The starting design was a 125-residue nanobody directed at a BON domain-containing protein from a Chloroflexota bacterium.

Target sequence: MNEPIYNLQHQIQAAFMEDRDMKDYGIEVLDSNGIVTLRGTVPTQAIGDRAEAIVREMDGVTSVINELDVV

Starting nanobody: QVQLVESGGGSVQAGGSLRLSCAASGNLSSLAIAGWFRQGPGKEREGVASIITRSGITYYTDSVKGRFTISQDNAKNTIYLQMNSLKPEDTAMYFCAGLSFSRTGYRIKPEKEYWGRGTQVTVSS

In silico complex, binder last:
Amino acid sequence: MNEPIYNLQHQIQAAFMEDRDMKDYGIEVLDSNGIVTLRGTVPTQAIGDRAEAIVREMDGVTSVINELDVV
Amino acid sequence: QVQLVESGGGSVQAGGSLRLSCAASGNLSSLAIAGWFRQGPGKEREGVASIITRSGITYYTDSVKGRFTISQDNAKNTIYLQMNSLKPEDTAMYFCAGLSFSRTGYRIKPEKEYWGRGTQVTVSS
């Protein structure tokens, strides 16, 4: 779980693809020692909230900065 | 459960190419992330490349970017590593690996790591 190419950022991207309601929206995920920032655009607030909820449940995440814009 | 078996290793001169294959005996779709790791003489094991199996998004360690390409063939339950422009420092035992996720309610997280036994790649000057 701790290998660089399985890092938290990549695990979060993979987790998005495991969720039934998430699609590949091109969400940018930036991790700084468990402080995760989400950037990009999503089609609805519900999708943005869903992305944040998934990230908050990941091991190693201490906080989430949601910078997603609804378009 | 998933079993991973690597093939395609061997000896090659610097500048040469090799293609590694990793056959999954189970369903490749049960892995959320699959990838290649390597361990050179006297070194710790390091990640080389990975792919998010459902989306095809790839990641590479800096030392192999532009030279190595990871890909997947879902019909054959196989993951590939195309290695071009090989250098002596690429000499290592190469391992195929996979990471499954569990879902409990809405919680999605890593559950189990799968590892192959490795295939040797030797690059001579």

Numbering runs sequentially along each chain, without an antibody scheme. Every structure and binding outcome described here was computed, not measured.

The nanobody sat against a target helix and the N-terminal loop preceding it. Binder Phe37, Ser50 and Leu99 gathered around target Tyr6, while Ile33, Ile52 and Phe101 lay along the helix near Ala14. Binder Arg54 and Arg107 formed salt bridges with target Glu18 and Glu57, respectively. Each round mutated the best design so far, called the reference.

## Round 1: position 50

The model indicated that Ser50Tyr weakened the interface. This CDR2 serine had touched target Ile5 and Tyr6 and hydrogen-bonded to the Ile5 backbone. Tyrosine gave up those contacts for a hydrogen bond to target His10, suggesting that its ring was too long for the space beside the loop.

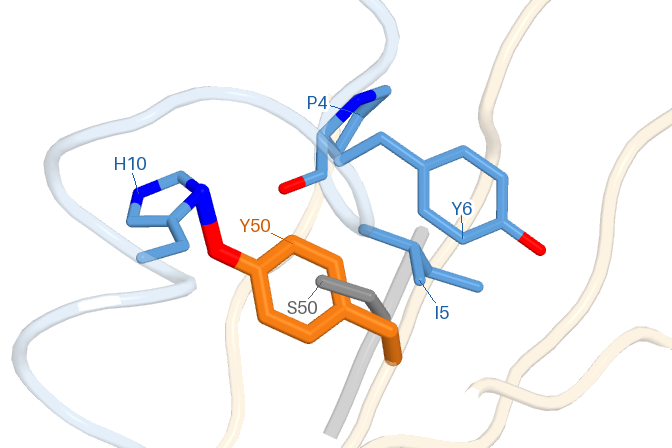
Ser50Tyr near target Ile5, Tyr6 and His10, with the old side chain gray, the new one orange and target residues blue. The close-ups each come from a single predicted structure, whose polar contacts are dashed; the text follows the consensus of the predictions, so the two can differ.

## Round 2: position 32

Predicted affinity after Ala32Tyr stood far below that of the reference. The CDR1 alanine had rested against target Glu18. With tyrosine the complex could not be placed reliably, so crowding against the helix was only a plausible explanation.

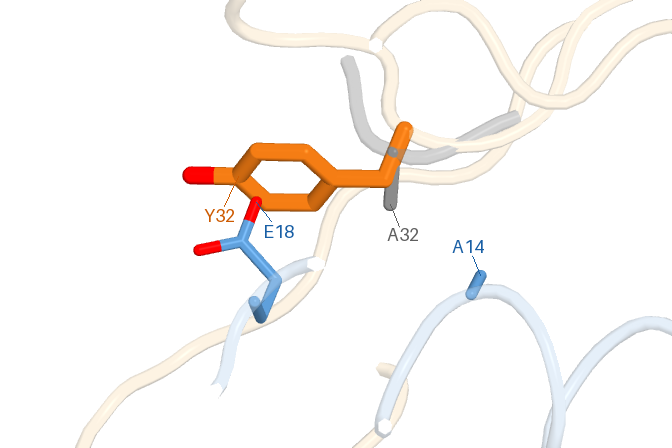
Ala32Tyr beside target Ala14 and Glu18.

## Round 3: positions 50 and 55

Grafting Ser50Thr + Ser55Gly onto the reference improved its modelled grip, and both CDR2 mutations were carried forward. Thr50 lost the hydrogen bond to target Ile5 but lay against Tyr6 and His10, while Gly55 largely withdrew from target Met17. Binder Ile52 gained target His10, and Pro110 reached target Pro4. Binder Arg103 left the like-charged target Arg20, and Tyr106 left target Arg50. Threonine's added methyl may have suited the neighboring rings, but neither mutation was tested alone.

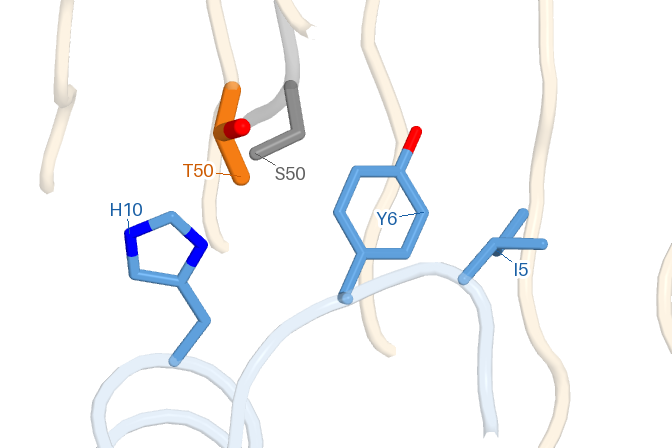
Ser50Thr among target Ile5, Tyr6 and His10.

## Round 4: position 52

The computed binding call for Ile52Gly was a large loss. The CDR2 isoleucine had covered target His10, Gln13, Ala14 and Met17, whereas glycine offered only a backbone hydrogen bond to His10. The pose shifted, and binder Gly35 and Ala97 lost their backbone hydrogen bonds to target Tyr6. The hydrophobic side chain apparently held the wider interface in register.

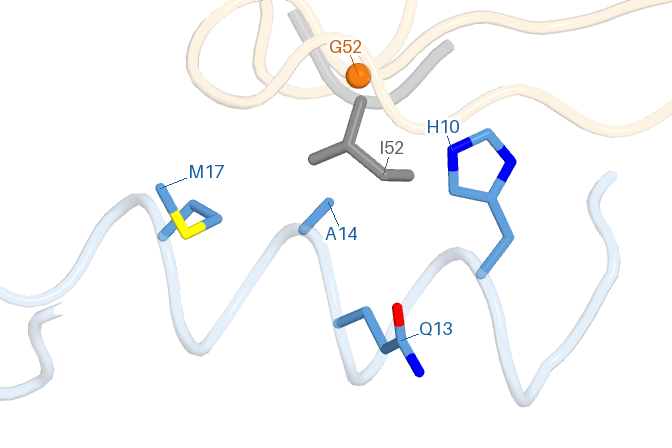
Ile52Gly facing target His10, Gln13, Ala14 and Met17.

## Round 5: position 110

With Pro110Tyr, engagement with the target was predicted to be impaired. The CDR3 proline had nestled against target Pro4, and tyrosine found no lasting partner. Losing proline's backbone constraint may have added to the cost.

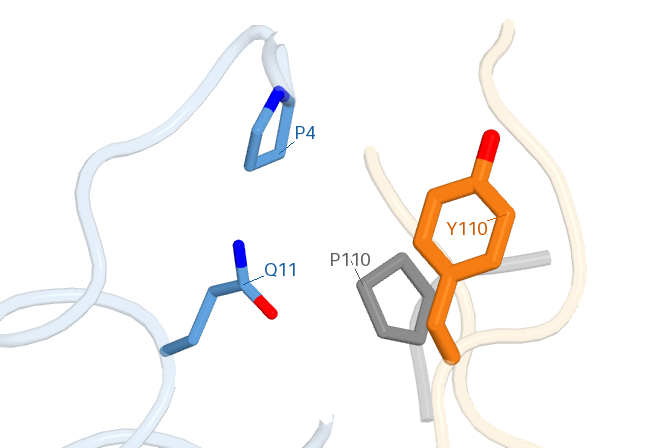
Pro110Tyr near target Pro4 and Gln11.

## Round 6: position 55

According to the model, Gly55Leu greatly weakened the interface. Glycine had only grazed target Met17, while leucine reached both Met17 and Asp24. Yet binder Ile52 lost Met17, Thr50 lost target His10, and Gly35 lost its hydrogen bond to target Tyr6. Despite some new contacts elsewhere, the added bulk seemed to displace more useful ones.

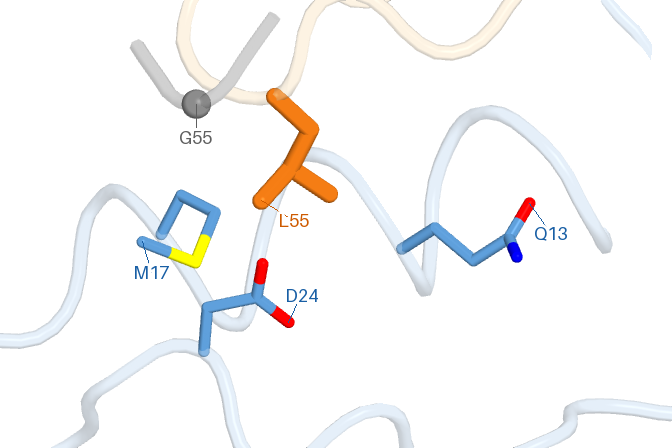
Gly55Leu beside target Gln13, Met17 and Asp24.

## Round 7: positions 57 and 110

Expected affinity after Ile57Asn + Pro110Lys fell below the reference's. In CDR2, Ile57 had leaned on target Gln13, but asparagine merely brushed Asp24. In CDR3, lysine abandoned target Pro4 and scarcely met Gln11. Both polar replacements gave up nonpolar contact, although their separate costs were unknown.

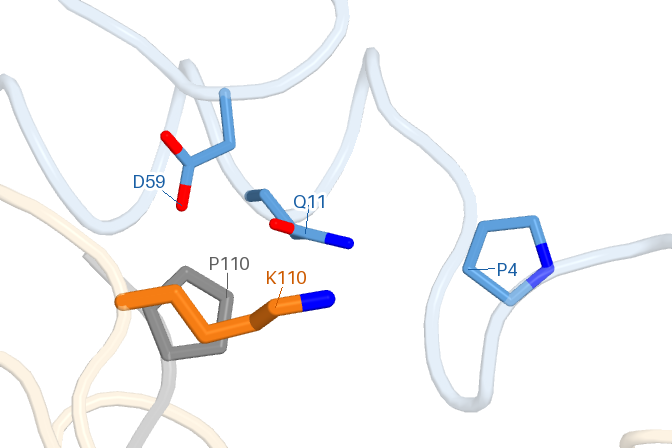
Pro110Lys with target Pro4, Gln11 and Asp59.

## Round 8: positions 50 and 54

Adding Thr50Ser + Arg54Tyr loosened the predicted grip. Serine kept target Tyr6 and traded packing against His10 for a hydrogen bond. Tyr54 still lay against target Met17 and Glu18 but, being neutral, could not keep arginine's salt bridge to Glu18. Binder Pro110 also lost target Pro4. Either mutation could have been responsible.

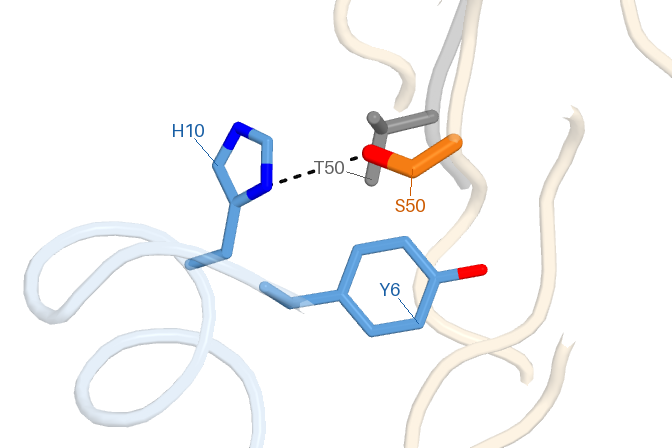
Thr50Ser beside target Tyr6 and His10.

## Round 9: positions 98 and 99

For Gly98Tyr + Leu99Val, the prediction was a large loss of binding. In CDR3, Gly98 had skimmed target Ile5 and Tyr6, and Leu99 had pressed against Tyr6. No dependable arrangement emerged for the mutant. A ring in glycine's place might have crowded the site, while the shorter valine might have covered Tyr6 less well.

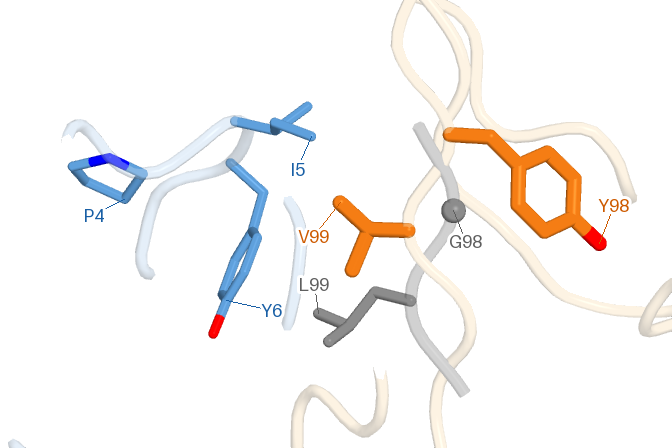
Gly98Tyr + Leu99Val near target Pro4, Ile5 and Tyr6.

## Round 10: position 106

Once the binder took on Tyr106Gly, its computed engagement was enhanced, and this became the reference. Neither residue made persistent contact with the target, although binder Phe101 gained target Glu18. That contact had also appeared in less favored designs, so it explained little. Glycine may have let CDR3 settle more easily.

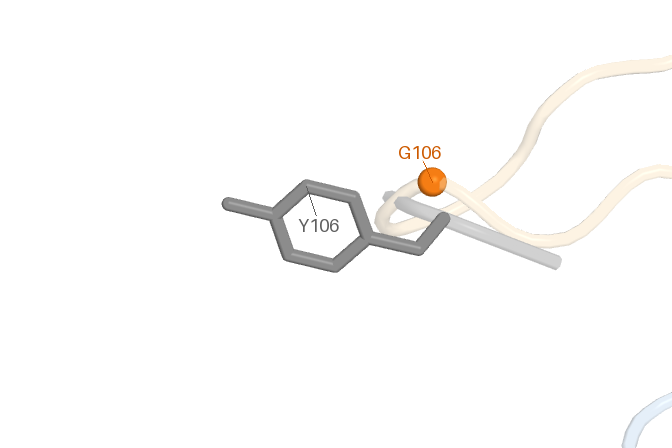
Tyr106Gly, with no target residue close enough to draw.

## Round 11: position 56

In the model, Gly56Arg left the interface about as strong as before. Both residues at this CDR2 position stayed clear of the target, so the new charge had no steady partner. Binder Phe101 lost target Glu18 without evident cost, and glycine was retained.

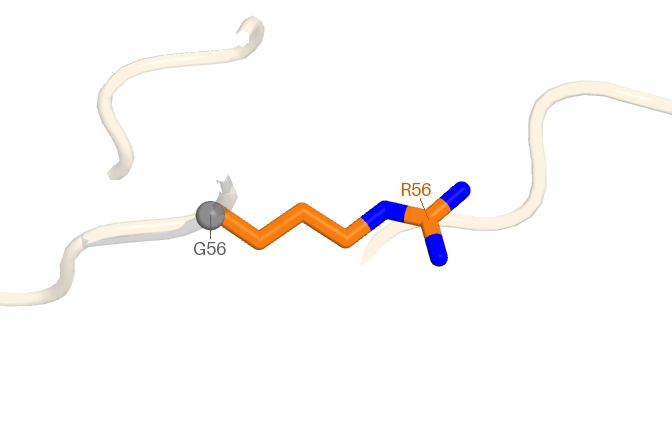
Gly56Arg, with no target residue within drawing range.

## Round 12: position 32

Predicted affinity after Ala32Val stood about level with that of the reference. Valine kept target Glu18 and added Ala14, fitting where tyrosine apparently had not. Binder Ile108 gained target Glu57 and Met58, but Phe101 and Arg103 lost target Glu18, and Arg107 lost packing against Glu57. These changes may have offset one another, and alanine stayed.

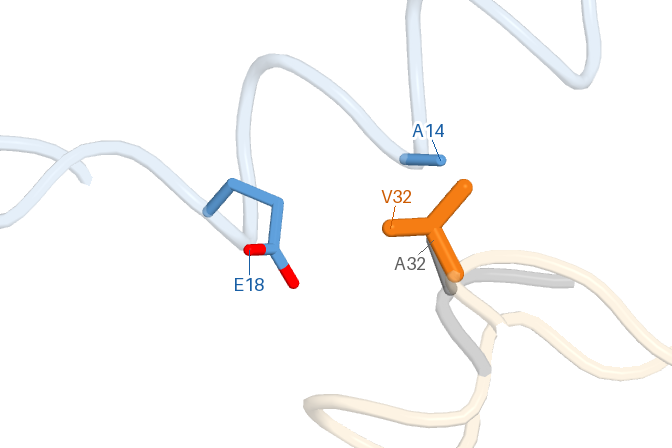
Ala32Val against target Ala14 and Glu18.

## Round 13: position 101

Introducing Phe101Met tightened the modelled grip and gave a new reference. The CDR3 phenylalanine had spanned target Gln11, Ala14, Ala15 and Glu18, whereas methionine touched only Gln11. However, binder Arg103 exchanged a hydrogen bond to the target Glu18 backbone for a salt bridge with Glu57, and binder Ile57 gained target Met17 and Asp24. The slimmer, flexible side chain probably let its neighbors seat better.

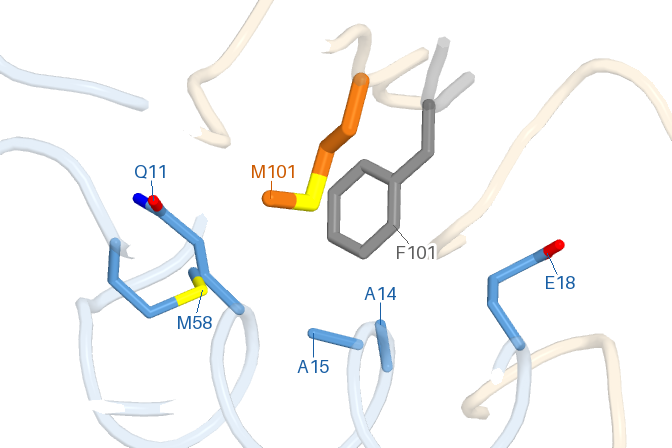
Phe101Met among target Gln11, Ala14, Ala15, Glu18 and Met58.

## Round 14: position 98

The computed verdict on Gly98Ser was a loss. Like glycine, serine made only glancing contact with target Ile5 and Tyr6. Farther away, binder Ile52 and Ile57 both lost target Met17, and Ile57 moved from Asp24 to Gln13. Even a small side chain here may have altered how the nanobody sat.

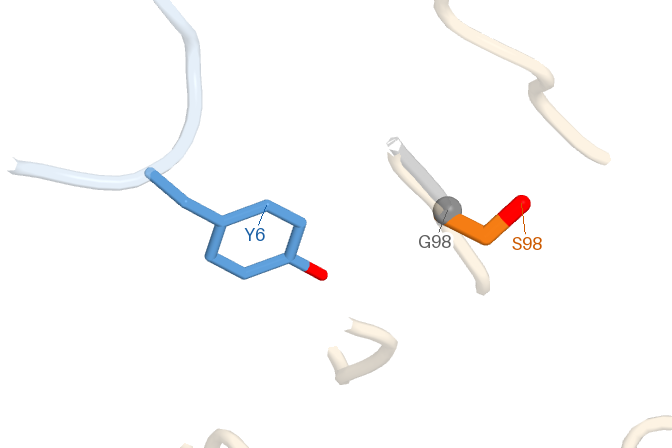
Gly98Ser next to target Tyr6.

## Round 15: positions 59 and 108

With Tyr59Val + Ile108Asn, engagement was expected to be severely impaired. Tyr59 in CDR2 had rested on target His10. Ile108 in CDR3 had lain against target Glu57 and Met58, with backbone hydrogen bonds to Glu57 and Asp59. The mutant's placement was too uncertain to interpret, and the loss could not be assigned to either mutation.

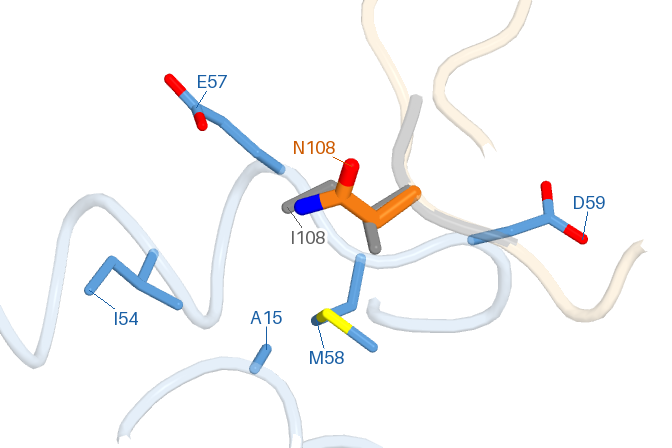
Ile108Asn near target Ala15, Ile54, Glu57, Met58 and Asp59.

## Round 16: position 33

The model suggested that Ile33Met weakened the interface. Both residues at this CDR1 position touched target Tyr6, His10, Gln11 and Ala14, so the contacts did not explain the result. The stiffer, branched isoleucine perhaps filled the space more snugly.

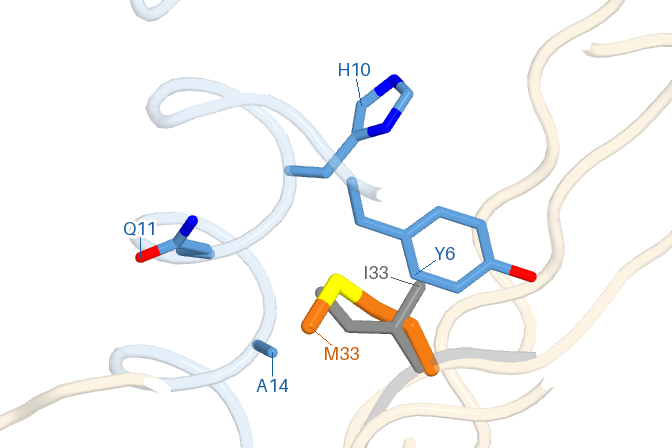
Ile33Met facing target Tyr6, His10, Gln11 and Ala14.

## Round 17: position 108

Computed affinity after Ile108Leu lay below the reference's. Leucine preserved the backbone hydrogen bonds to target Glu57 and Asp59 and the contact with Met58, but its packing moved from Glu57 to Ala15. Since the two residues are isomers, the position of the branch probably mattered.

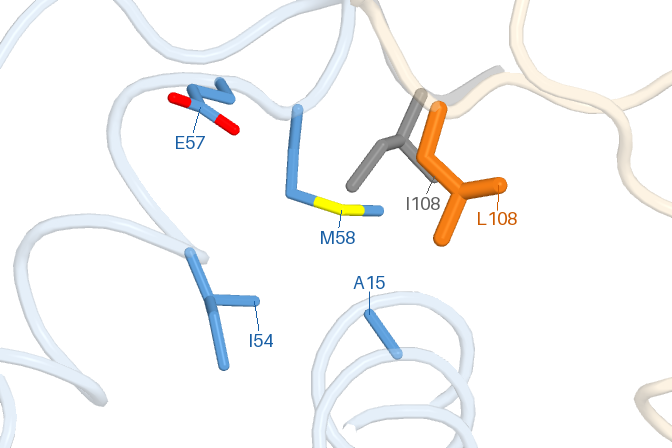
Ile108Leu among target Ala15, Ile54, Glu57 and Met58.

## Round 18: position 109

Placing Lys109Asn in the reference greatly loosened its predicted grip. The CDR3 lysine had lain against target Asp59, and asparagine instead hydrogen-bonded to that residue's backbone. Binder Arg103 lost its salt bridge to target Glu57 and approached the like-charged target Arg50, while binder Ile57 lost target Met17 and Asp24. A long, positive side chain seemed better suited to this acidic edge.

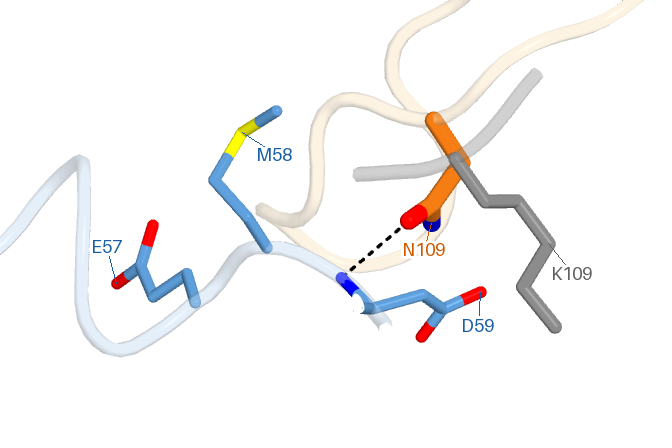
Lys109Asn beside target Glu57, Met58 and Asp59.

## Round 19: position 110

The modelled outcome for Pro110Phe was a large loss. Proline had touched target Pro4 and Gln11, while phenylalanine kept Gln11 but swapped Pro4 for Met58. Binder Met101 moved from target Gln11 to Ala15 and Glu18, and Ile57 lost target Met17 and Asp24. Like tyrosine and lysine, phenylalanine failed to keep Pro4, pointing to a need for proline's compact ring.

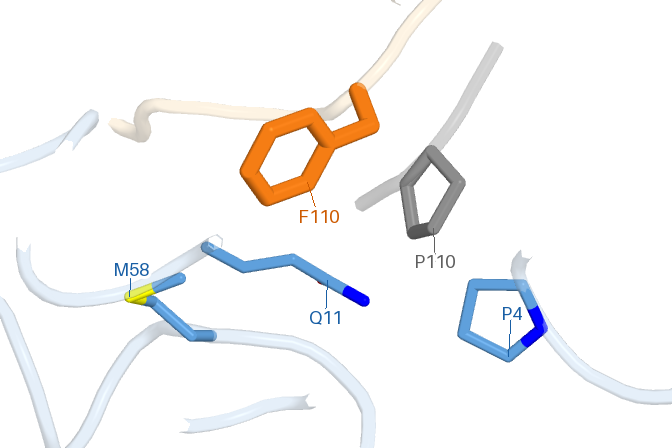
Pro110Phe near target Pro4, Gln11 and Met58.

## The resulting design and its target

The best design carried Ser50Thr + Ser55Gly + Phe101Met + Tyr106Gly. It was predicted to bind far better than the start, with a confidently modelled interface.

Final nanobody: QVQLVESGGGSVQAGGSLRLSCAASGNLSSLAIAGWFRQGPGKEREGVATIITRGGITYYTDSVKGRFTISQDNAKNTIYLQMNSLKPEDTAMYFCAGLSMSRTGGRIKPEKEYWGRGTQVTVSS

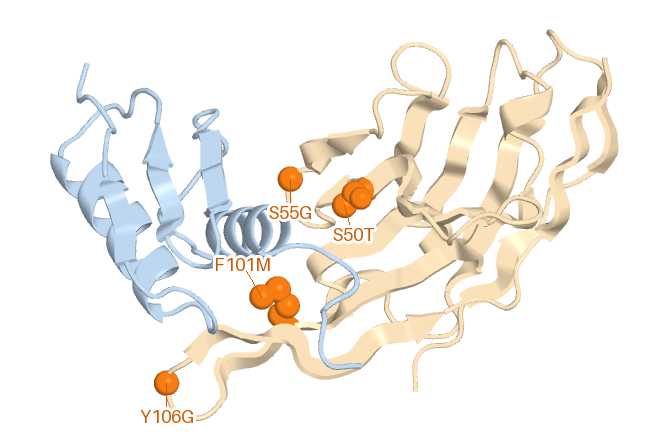
The whole final complex, with the target pale blue, the binder pale orange and side chains differing from the start as orange spheres.

The predictions favored a close, largely nonpolar fit around target Ile5, Tyr6 and the helix face from His10 to Met17. Branched isoleucines at binder positions 33 and 52 carried this surface, supported by Phe37, Thr50, Ile57, Tyr59 and Leu99, with the backbones of Gly35 and Ala97 hydrogen-bonding to Tyr6. In CDR3, they favored flexible methionine at 101, isoleucine at 108 against target Met58, and proline at 110 against target Pro4. The preferred design also met the acidic rim with positive side chains, setting binder Arg54, Arg103 and Lys109 against target Glu18, Glu57 and Asp59, respectively.

The predictions argued against large side chains at binder positions 32, 50, 55 and 110, against replacing Gly98, and against stripping Ile52 or neutralizing Lys109. Glycine was preferred to tyrosine at 106, away from the target. Added contacts brought no predicted benefit when they came at the expense of the fit along Tyr6 and the helix.